The target is a sporulation protein from a Saprospiraceae bacterium.

Target sequence: MFKKIKNILGIEGVKVKLDLPEEVQTKDGIIKGKLVFSSQTEQRVTEMSIKLIEKYRRGRNDSKLINEYLLGSIIVDMDLTIPENGEKTVEFELPFNKMLSEMDQLESKNFLAKALVKMAKKLKNVQSEYKVEASVVVQGTRLHPMDSQAIDLKQ

Starting nanobody, numbered sequentially along the chain: QVQLVESGGGLVQAGGSLRLSCAASGRTGTIYAMGWFRQAPGKEREFVAAISWIVSVTYYADSVKGRFTISRDNAKNTVYLQMNSLKPEDTAVYYCAALFTASRSARDPSTYDYWGQGTQVTVSS

Computed backbone of the complex, before any changes:
Amino acid sequence: MFKKIKNILGIEGVKVKLDLPEEVQTKDGIIKGKLVFSSQTEQRVTEMSIKLIEKYRRGRNDSKLINEYLLGSIIVDMDLTIPENGEKTVEFELPFNKMLSEMDQLESKNFLAKALVKMAKKLKNVQSEYKVEASVVVQGTRLHPMDSQAIDLKQ
Amino acid sequence: QVQLVESGGGLVQAGGSLRLSCAASGRTGTIYAMGWFRQAPGKEREFVAAISWIVSVTYYADSVKGRFTISRDNAKNTVYLQMNSLKPEDTAVYYCAALFTASRSARDPSTYDYWGQGTQVTVSS
């Protein structure tokens, strides 16, 4: 069973890999990164989608109730040829929403609020995790190659 | 409110070159792309070239590939169109356009938010 899935994914198509900075300042409002395309055969990429997603997790036990929020998104049409056994790199800037959670906004205004927000988050076992997802459209295939990478948003 | 100011048009002989520029001024938002479109008398406006501000991608109409080069200066919010090996069929009014919405196609004129007043390019035979 798994061999069929791995063979299909590994043999046929464009592979994409995100290359993101380890940390990004929330005040920057932009994530600068790279998407690296590779392929064993010549392929044509016609669209690239990049999203910043916040996963807001609650709970302590095995319960993984997660709220997901889209903080920023770009969708770009393109005509990119990936050469046979070749590689292409596309640089991007992903703007994201400066509207933080109510607690995060309060935290950014002064250090006393920072301490209170941090304590409240720990007491309620509330955590935010961030990831960037990339997905692309390749001419002539129905699979949309994708990659995701966690990122740290710092104040 | 955004203002687009084109410059660099004029009269040139076939085989010659011109460089158009377009500066965006006024109020800010993130520019996502700027492009050039052209319209000859009696024809519809057509796509020429565009460049993204948020990805390292350029776009060209098939009729100008290899002859025209689009570039940008981020510090000046300015786009340039270097037009080489000009032909009489390149004669048109050239319009600069700016796109401020990340989820739109850079080739489609209907997606652009702001337009310049145009600059005439005339290529004599």

All structures and binding effects described here are computed predictions, not measurements.

What happens when the binder takes I54L+A102P, in CDR2 and CDR3? Predicted affinity rises, and this design becomes the current lead. L54 keeps the backbone hydrogen bond to target E93 but rests on target P95 instead of I74. P102 gives up alanine's contact with target I74, and binder V55 leaves target F92. Meanwhile, binder R104 gains salt bridges to target E47 and D77. Proline may stiffen CDR3 in a shape that presents this arginine, though either edit could be responsible.

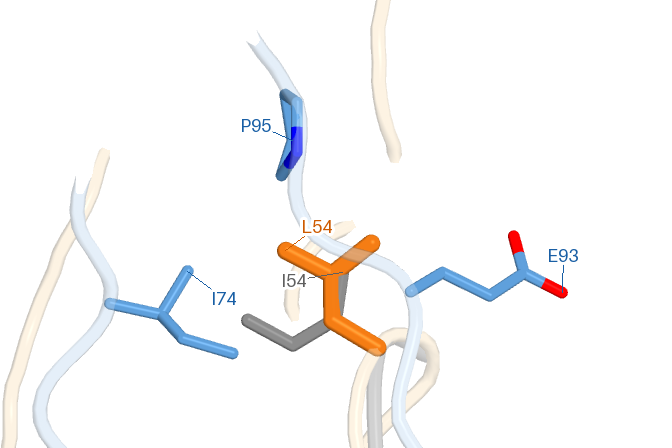
I54L beside target I74, E93 and P95, with the old side chain gray, the new one orange and target residues blue. These views use one predicted model apiece and draw its polar contacts as dashes; the text follows the consensus of the predictions, so the two can differ.

How does the current lead respond to S56R+R104W? Predicted affinity falls sharply, and the binder has no reliable placement. S56 in CDR2 was hydrogen bonded to target E91, while R104 lay against target I75 and paired with E47 and D77. Tryptophan cannot replace those salt bridges, and arginine may fit poorly where the small serine sat.

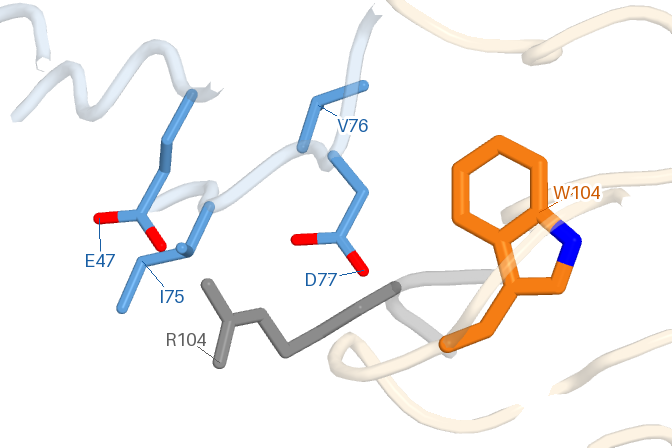
R104W with target E47, I75, V76 and D77.

What about V55M+R104H? The modelled interaction gets much weaker, leaving the binding geometry uncertain. V55 in CDR2 nestled against target M48 and V76, where methionine may be too long. Histidine is shorter than arginine and mostly neutral, so it is probably a poor partner for the target's acids.

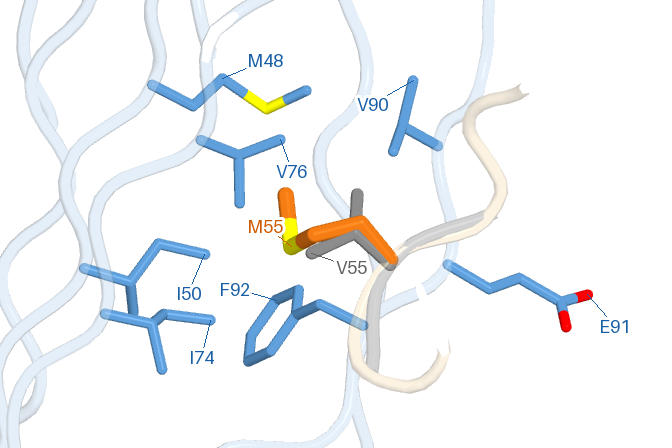
V55M among target M48, I50, I74, V76 and F92.

What does R104A do by itself? It is predicted to diminish binding. Alanine loses the salt bridges to target E47 and D77, the packing against I75 and the backbone hydrogen bond with D77. Binder S105 picks up a hydrogen bond to target D77, without making up the difference. This single edit shows that the arginine contributes, and it stays.

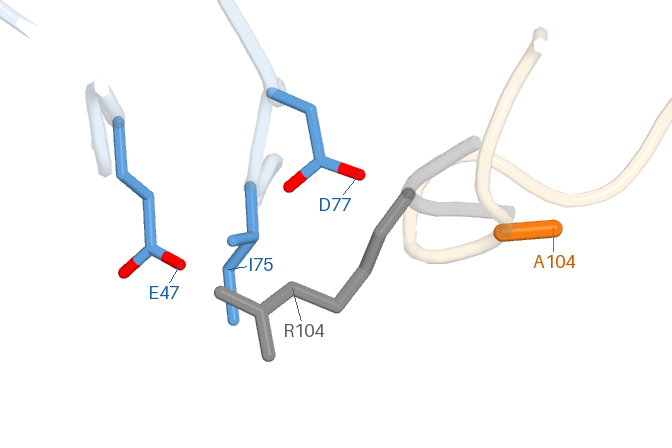
R104A with target E47, I75 and D77.

How do the CDR3 edits L99R+S105N fare? They are predicted to strengthen binding, and both join the current lead. N105 hydrogen bonds through its backbone to target D77, while position 99 has no lasting contact before or after. In CDR1, T30 now meets target P95 and Y32 meets target I74 and P95, although binder S56 loses its bonds to target E91. The binder seems to settle differently, so the benefit may be partly indirect.

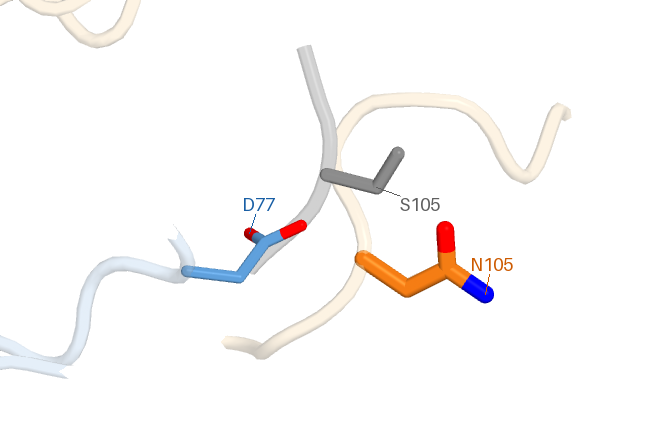
S105N beside target D77.

What if L54I+P102A now restores those starting residues? Predicted affinity falls steeply, so L54 and P102 stay. I54 retains target I74 and E93 but misses P95, and position 102 only grazes target S73 either way. Binder V57 leaves target V76 and M78, while binder S56 regains its hydrogen bonds to target E91. The lost hydrophobic packing, or a looser CDR3, may outweigh those bonds.

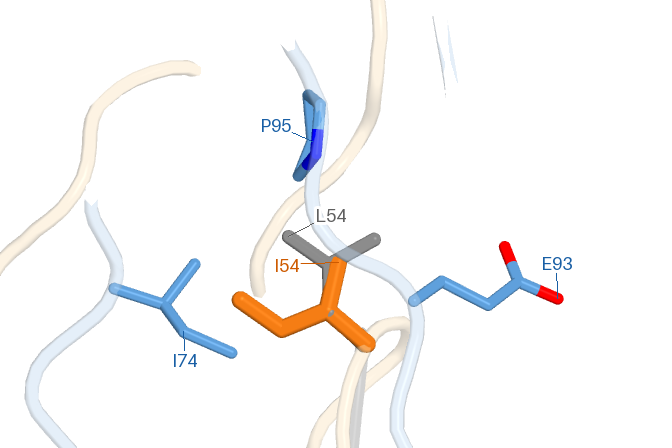
L54I with target I74, E93 and P95.

Where do two aromatic rings, L54F+R104Y, take the design? The modelled interaction gets weaker. F54 keeps leucine's contacts and adds target I30, and binder S56 and P102 gain backbone hydrogen bonds. However, Y104 lies against target V76, abandoning I75 and the E47 salt bridge, and binder N105 loses its bond to target D77. Given the result for R104A, removing arginine is a plausible cause, and it could mask whatever F54 does.

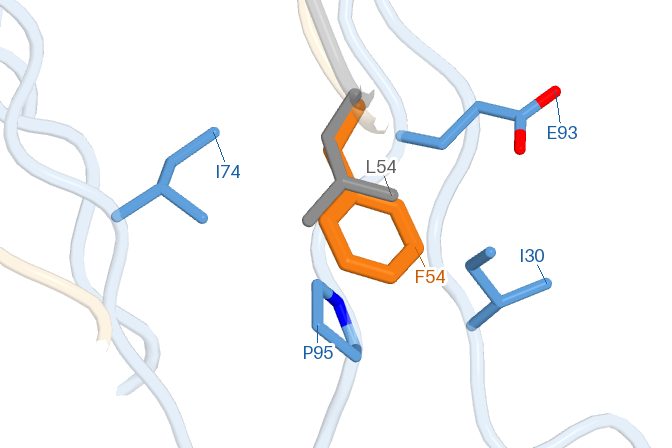
L54F with target I30, I74, E93 and P95.

What comes of the polar pair S52E+L54N in CDR2? It is predicted to boost binding, making this design the current lead. E52 packs against target V76, which serine only brushed, perhaps because glutamate has a longer carbon chain. N54 preserves leucine's contacts with target I74, E93 and P95, including the backbone hydrogen bond. Binder R104 recovers its salt bridge to target D77, while binder V57 loses target M78. Neither edit can be credited alone.

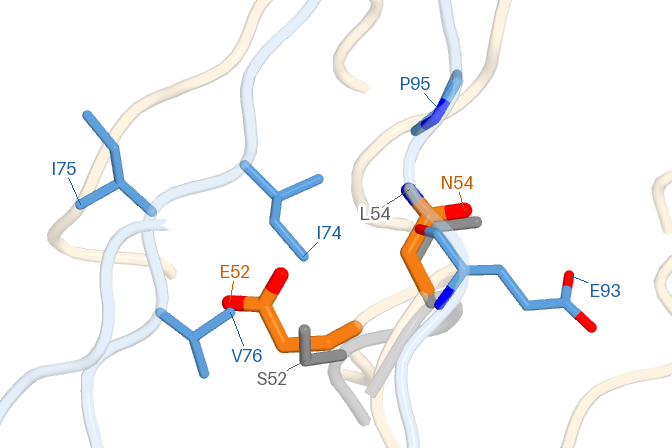
S52E+L54N with target I74, I75, V76, E93 and P95.

How does T30Y+P102N, in CDR1 and CDR3, compare? Predicted affinity falls a long way. Y30 keeps target P95, reaches target I30 and hydrogen bonds to E93. N102 hydrogen bonds to target S73 and packs against I74, both of which proline only skimmed. Against that, binder Y32, N54 and R104 lose their packing with target I74, P95 and E47, respectively. The contacts do not readily explain so large a drop, though losing proline's rigidity might contribute.

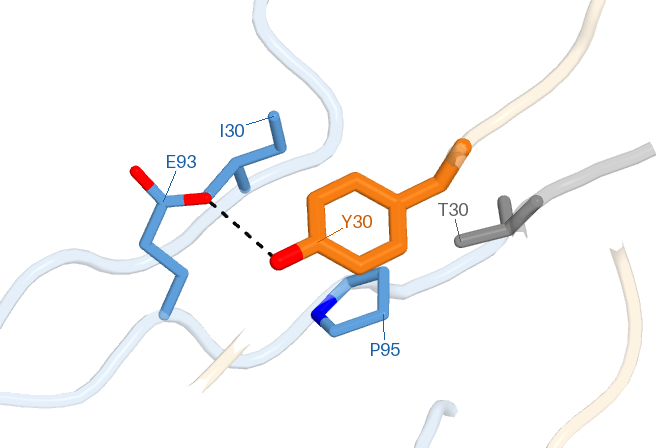
T30Y with target I30, E93 and P95.

What is the effect of Y32H+V57T? These edits are predicted to weaken binding greatly, and no dependable pose emerges. Y32 in CDR1 covered target I74 and P95, and V57 in CDR2 touched target V76. Both replacements are more polar, which probably suits these nonpolar partners less well.

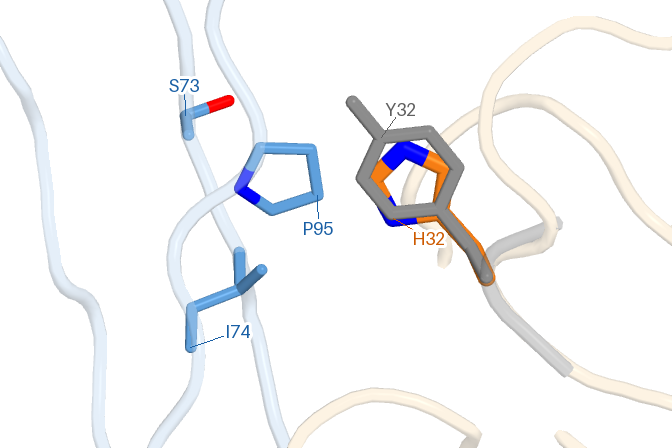
Y32H laid onto the current lead's pose, near target S73, I74 and P95.

And the neighbouring CDR3 edits R104Y+N105D? The modelled interaction gets far weaker, with the binder's position unresolved. Tyrosine removes the positive charge that paired with target E47 and D77. Aspartate then adds a negative charge at a position whose backbone bonded to target D77, so attraction may give way to repulsion.

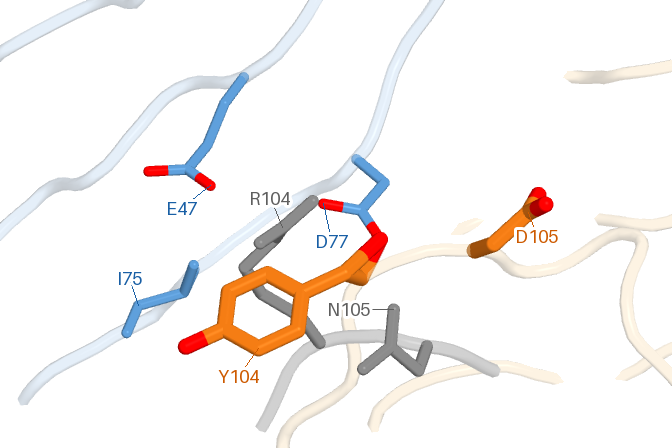
R104Y+N105D with target E47, I75 and D77.

What follows from N54G+P102I? The pair is predicted to diminish binding severely, and the complex cannot be modelled with confidence. Glycine removes the side chain that lay against target I74, E93 and P95, while isoleucine replaces a proline that made only glancing contact. Both edits could leave their loops more flexible and costlier to hold in place.

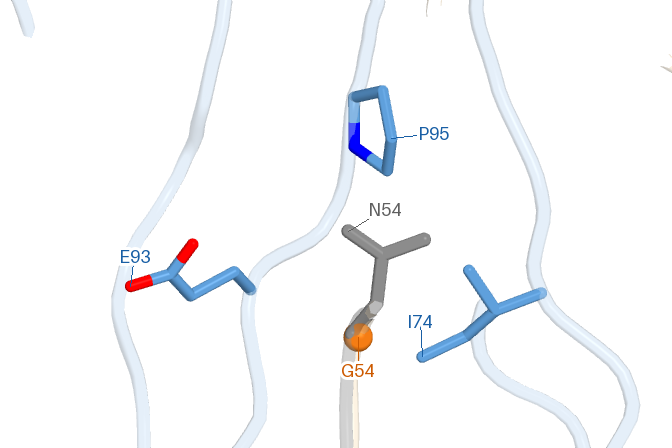
N54G laid onto the current lead's pose, with target I74, E93 and P95.

How does the binder take N54D+R104K? Predicted affinity falls heavily, with no trustworthy pose to inspect. Aspartate resembles asparagine in shape but brings a negative charge next to target E93. Lysine keeps arginine's charge but lacks the broad guanidinium group that may help span target E47 and D77. Either change could account for the loss.

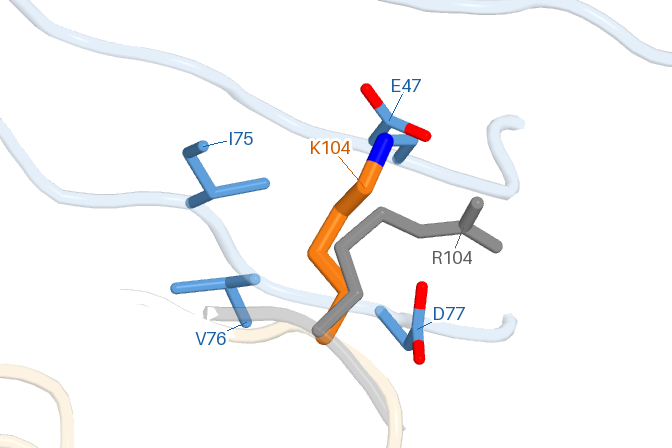
R104K laid onto the current lead's pose, with target E47, I75, V76 and D77.

What do two methionines in CDR2, V55M+Y59M, bring? They are predicted to weaken binding markedly, and the binder finds no clear placement. In the current lead, V55 sits against target M48, V76 and F92, while Y59 leans on target D77 and hydrogen bonds to its backbone. Methionine has no hydroxyl for that bond. Both designs carrying V55M fare poorly, but neither isolates it.

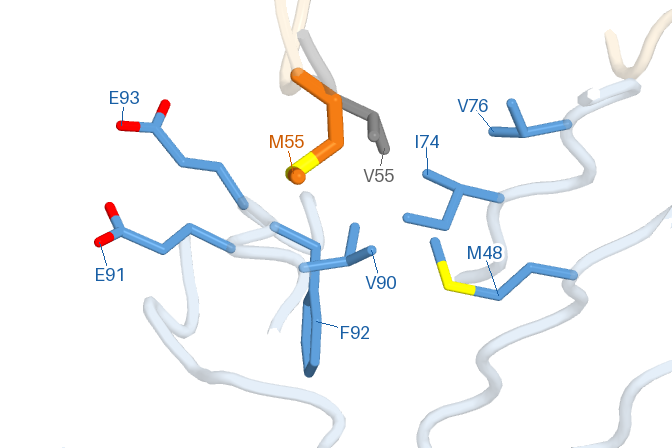
V55M laid onto the current lead's pose, among target M48, I74, V76 and F92.

What does N54I do alone? The modelled interaction gets much weaker, and the pose becomes uncertain. Hydrophobicity is evidently not enough beside target I74, E93 and P95. Unlike leucine and asparagine, isoleucine branches right next to the backbone, which may hinder the local fit. Earlier designs with I54 do form the backbone bond to target E93, so this explanation is tentative.

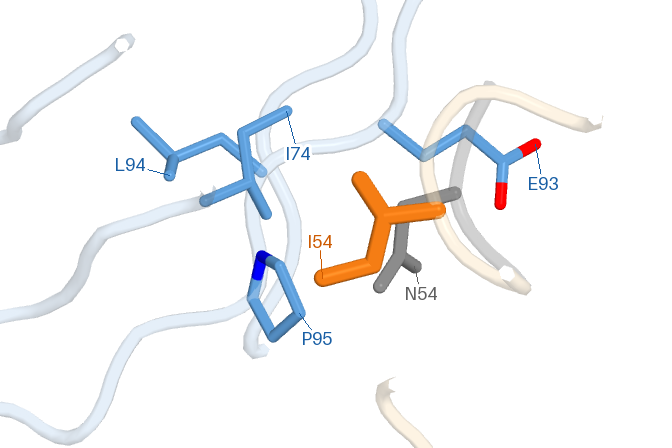
N54I laid onto the current lead's pose, with target I74, E93, L94 and P95.

How about T30S+N54D? Predicted affinity falls sharply, again without a reliable pose. Serine lacks the methyl group that may help binder T30 rest on target P95. Aspartate at 54 now appears in two much weaker designs, which fits repulsion from target E93, although each has a second edit.

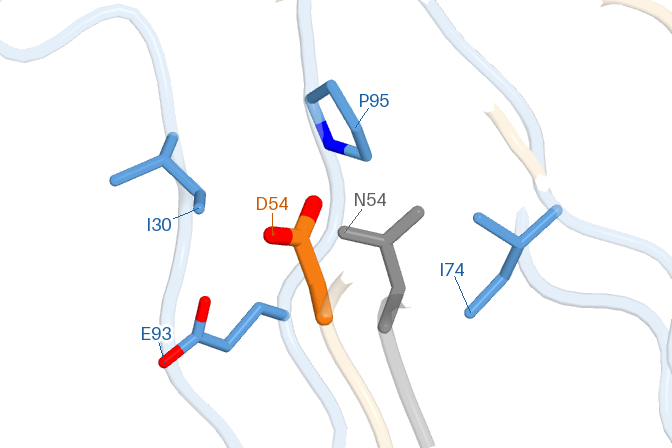
N54D laid onto the current lead's pose, with target I30, I74, E93 and P95.

What does N54F do alone? It is predicted to strengthen binding, and it enters the current lead. F54 touches the same target residues as asparagine, I74, E93 and P95, and keeps the backbone hydrogen bond, while binder V57 loses target V76. No new partner explains the gain, but the ring may cover this largely nonpolar patch more fully. That also points toward R104Y as the liability in the earlier L54F+R104Y design.

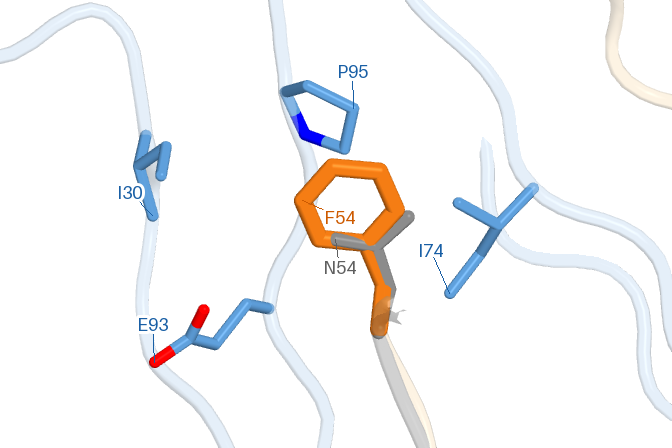
N54F with target I30, I74, E93 and P95.

What changes with S56K+S103M, in CDR2 and CDR3? Predicted affinity holds about level, and the current lead is kept. Before and after, position 56 only brushes target E91 and position 103 only brushes target I75, so the longer side chains seem to find little to hold. Binder F54 gains contact with target I30, to no clear benefit.

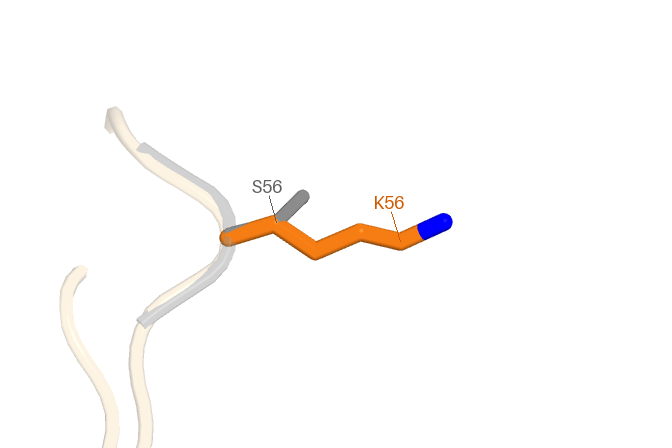
S56K, with no target residue close enough to be drawn.

The best design overall carries S52E+I54F+L99R+A102P+S105N. Its predicted binding is far stronger than that of the starting nanobody, and its interface is modelled with confidence.

Final sequence: QVQLVESGGGLVQAGGSLRLSCAASGRTGTIYAMGWFRQAPGKEREFVAAIEWFVSVTYYADSVKGRFTISRDNAKNTVYLQMNSLKPEDTAVYYCAARFTPSRNARDPSTYDYWGQGTQVTVSS

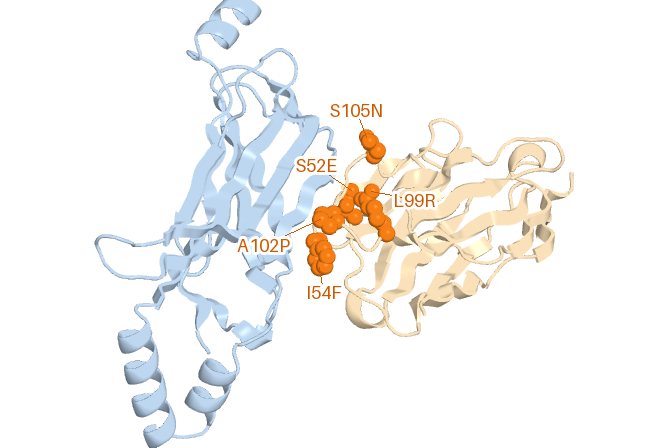
The whole final complex, with the target pale blue, the binder pale orange and the side chains that differ from the start as orange spheres.

The predictions favor a binder that covers the target's nonpolar I74, V76, M48 and P95 while offering a positive charge to its E47 and D77. In CDR2, position 54 makes a backbone hydrogen bond to target E93 and does best with phenylalanine, with asparagine and leucine also workable. Compact V55 fits against target M48 and V76, E52 reaches target V76, and Y59 bonds to the backbone of target D77. In CDR1, T30 and Y32 cover target P95, with the tyrosine also on I74. In CDR3, arginine at 104 pairs with both target acids, and N105 bonds to target D77 through its backbone. Binder P102 and R99 touch little or nothing and arrive alongside other edits, so any benefit from them is probably indirect.

The predictions disfavor replacing R104 and putting isoleucine at 54, both shown by single edits. Paired edits also caution against glycine or aspartate at 54, aspartate at 105, methionine at 55 or 59, more polar residues at 32 and 57, and giving up P102. New hydrogen bonds do not by themselves raise predicted affinity when the existing packing or salt bridges suffer.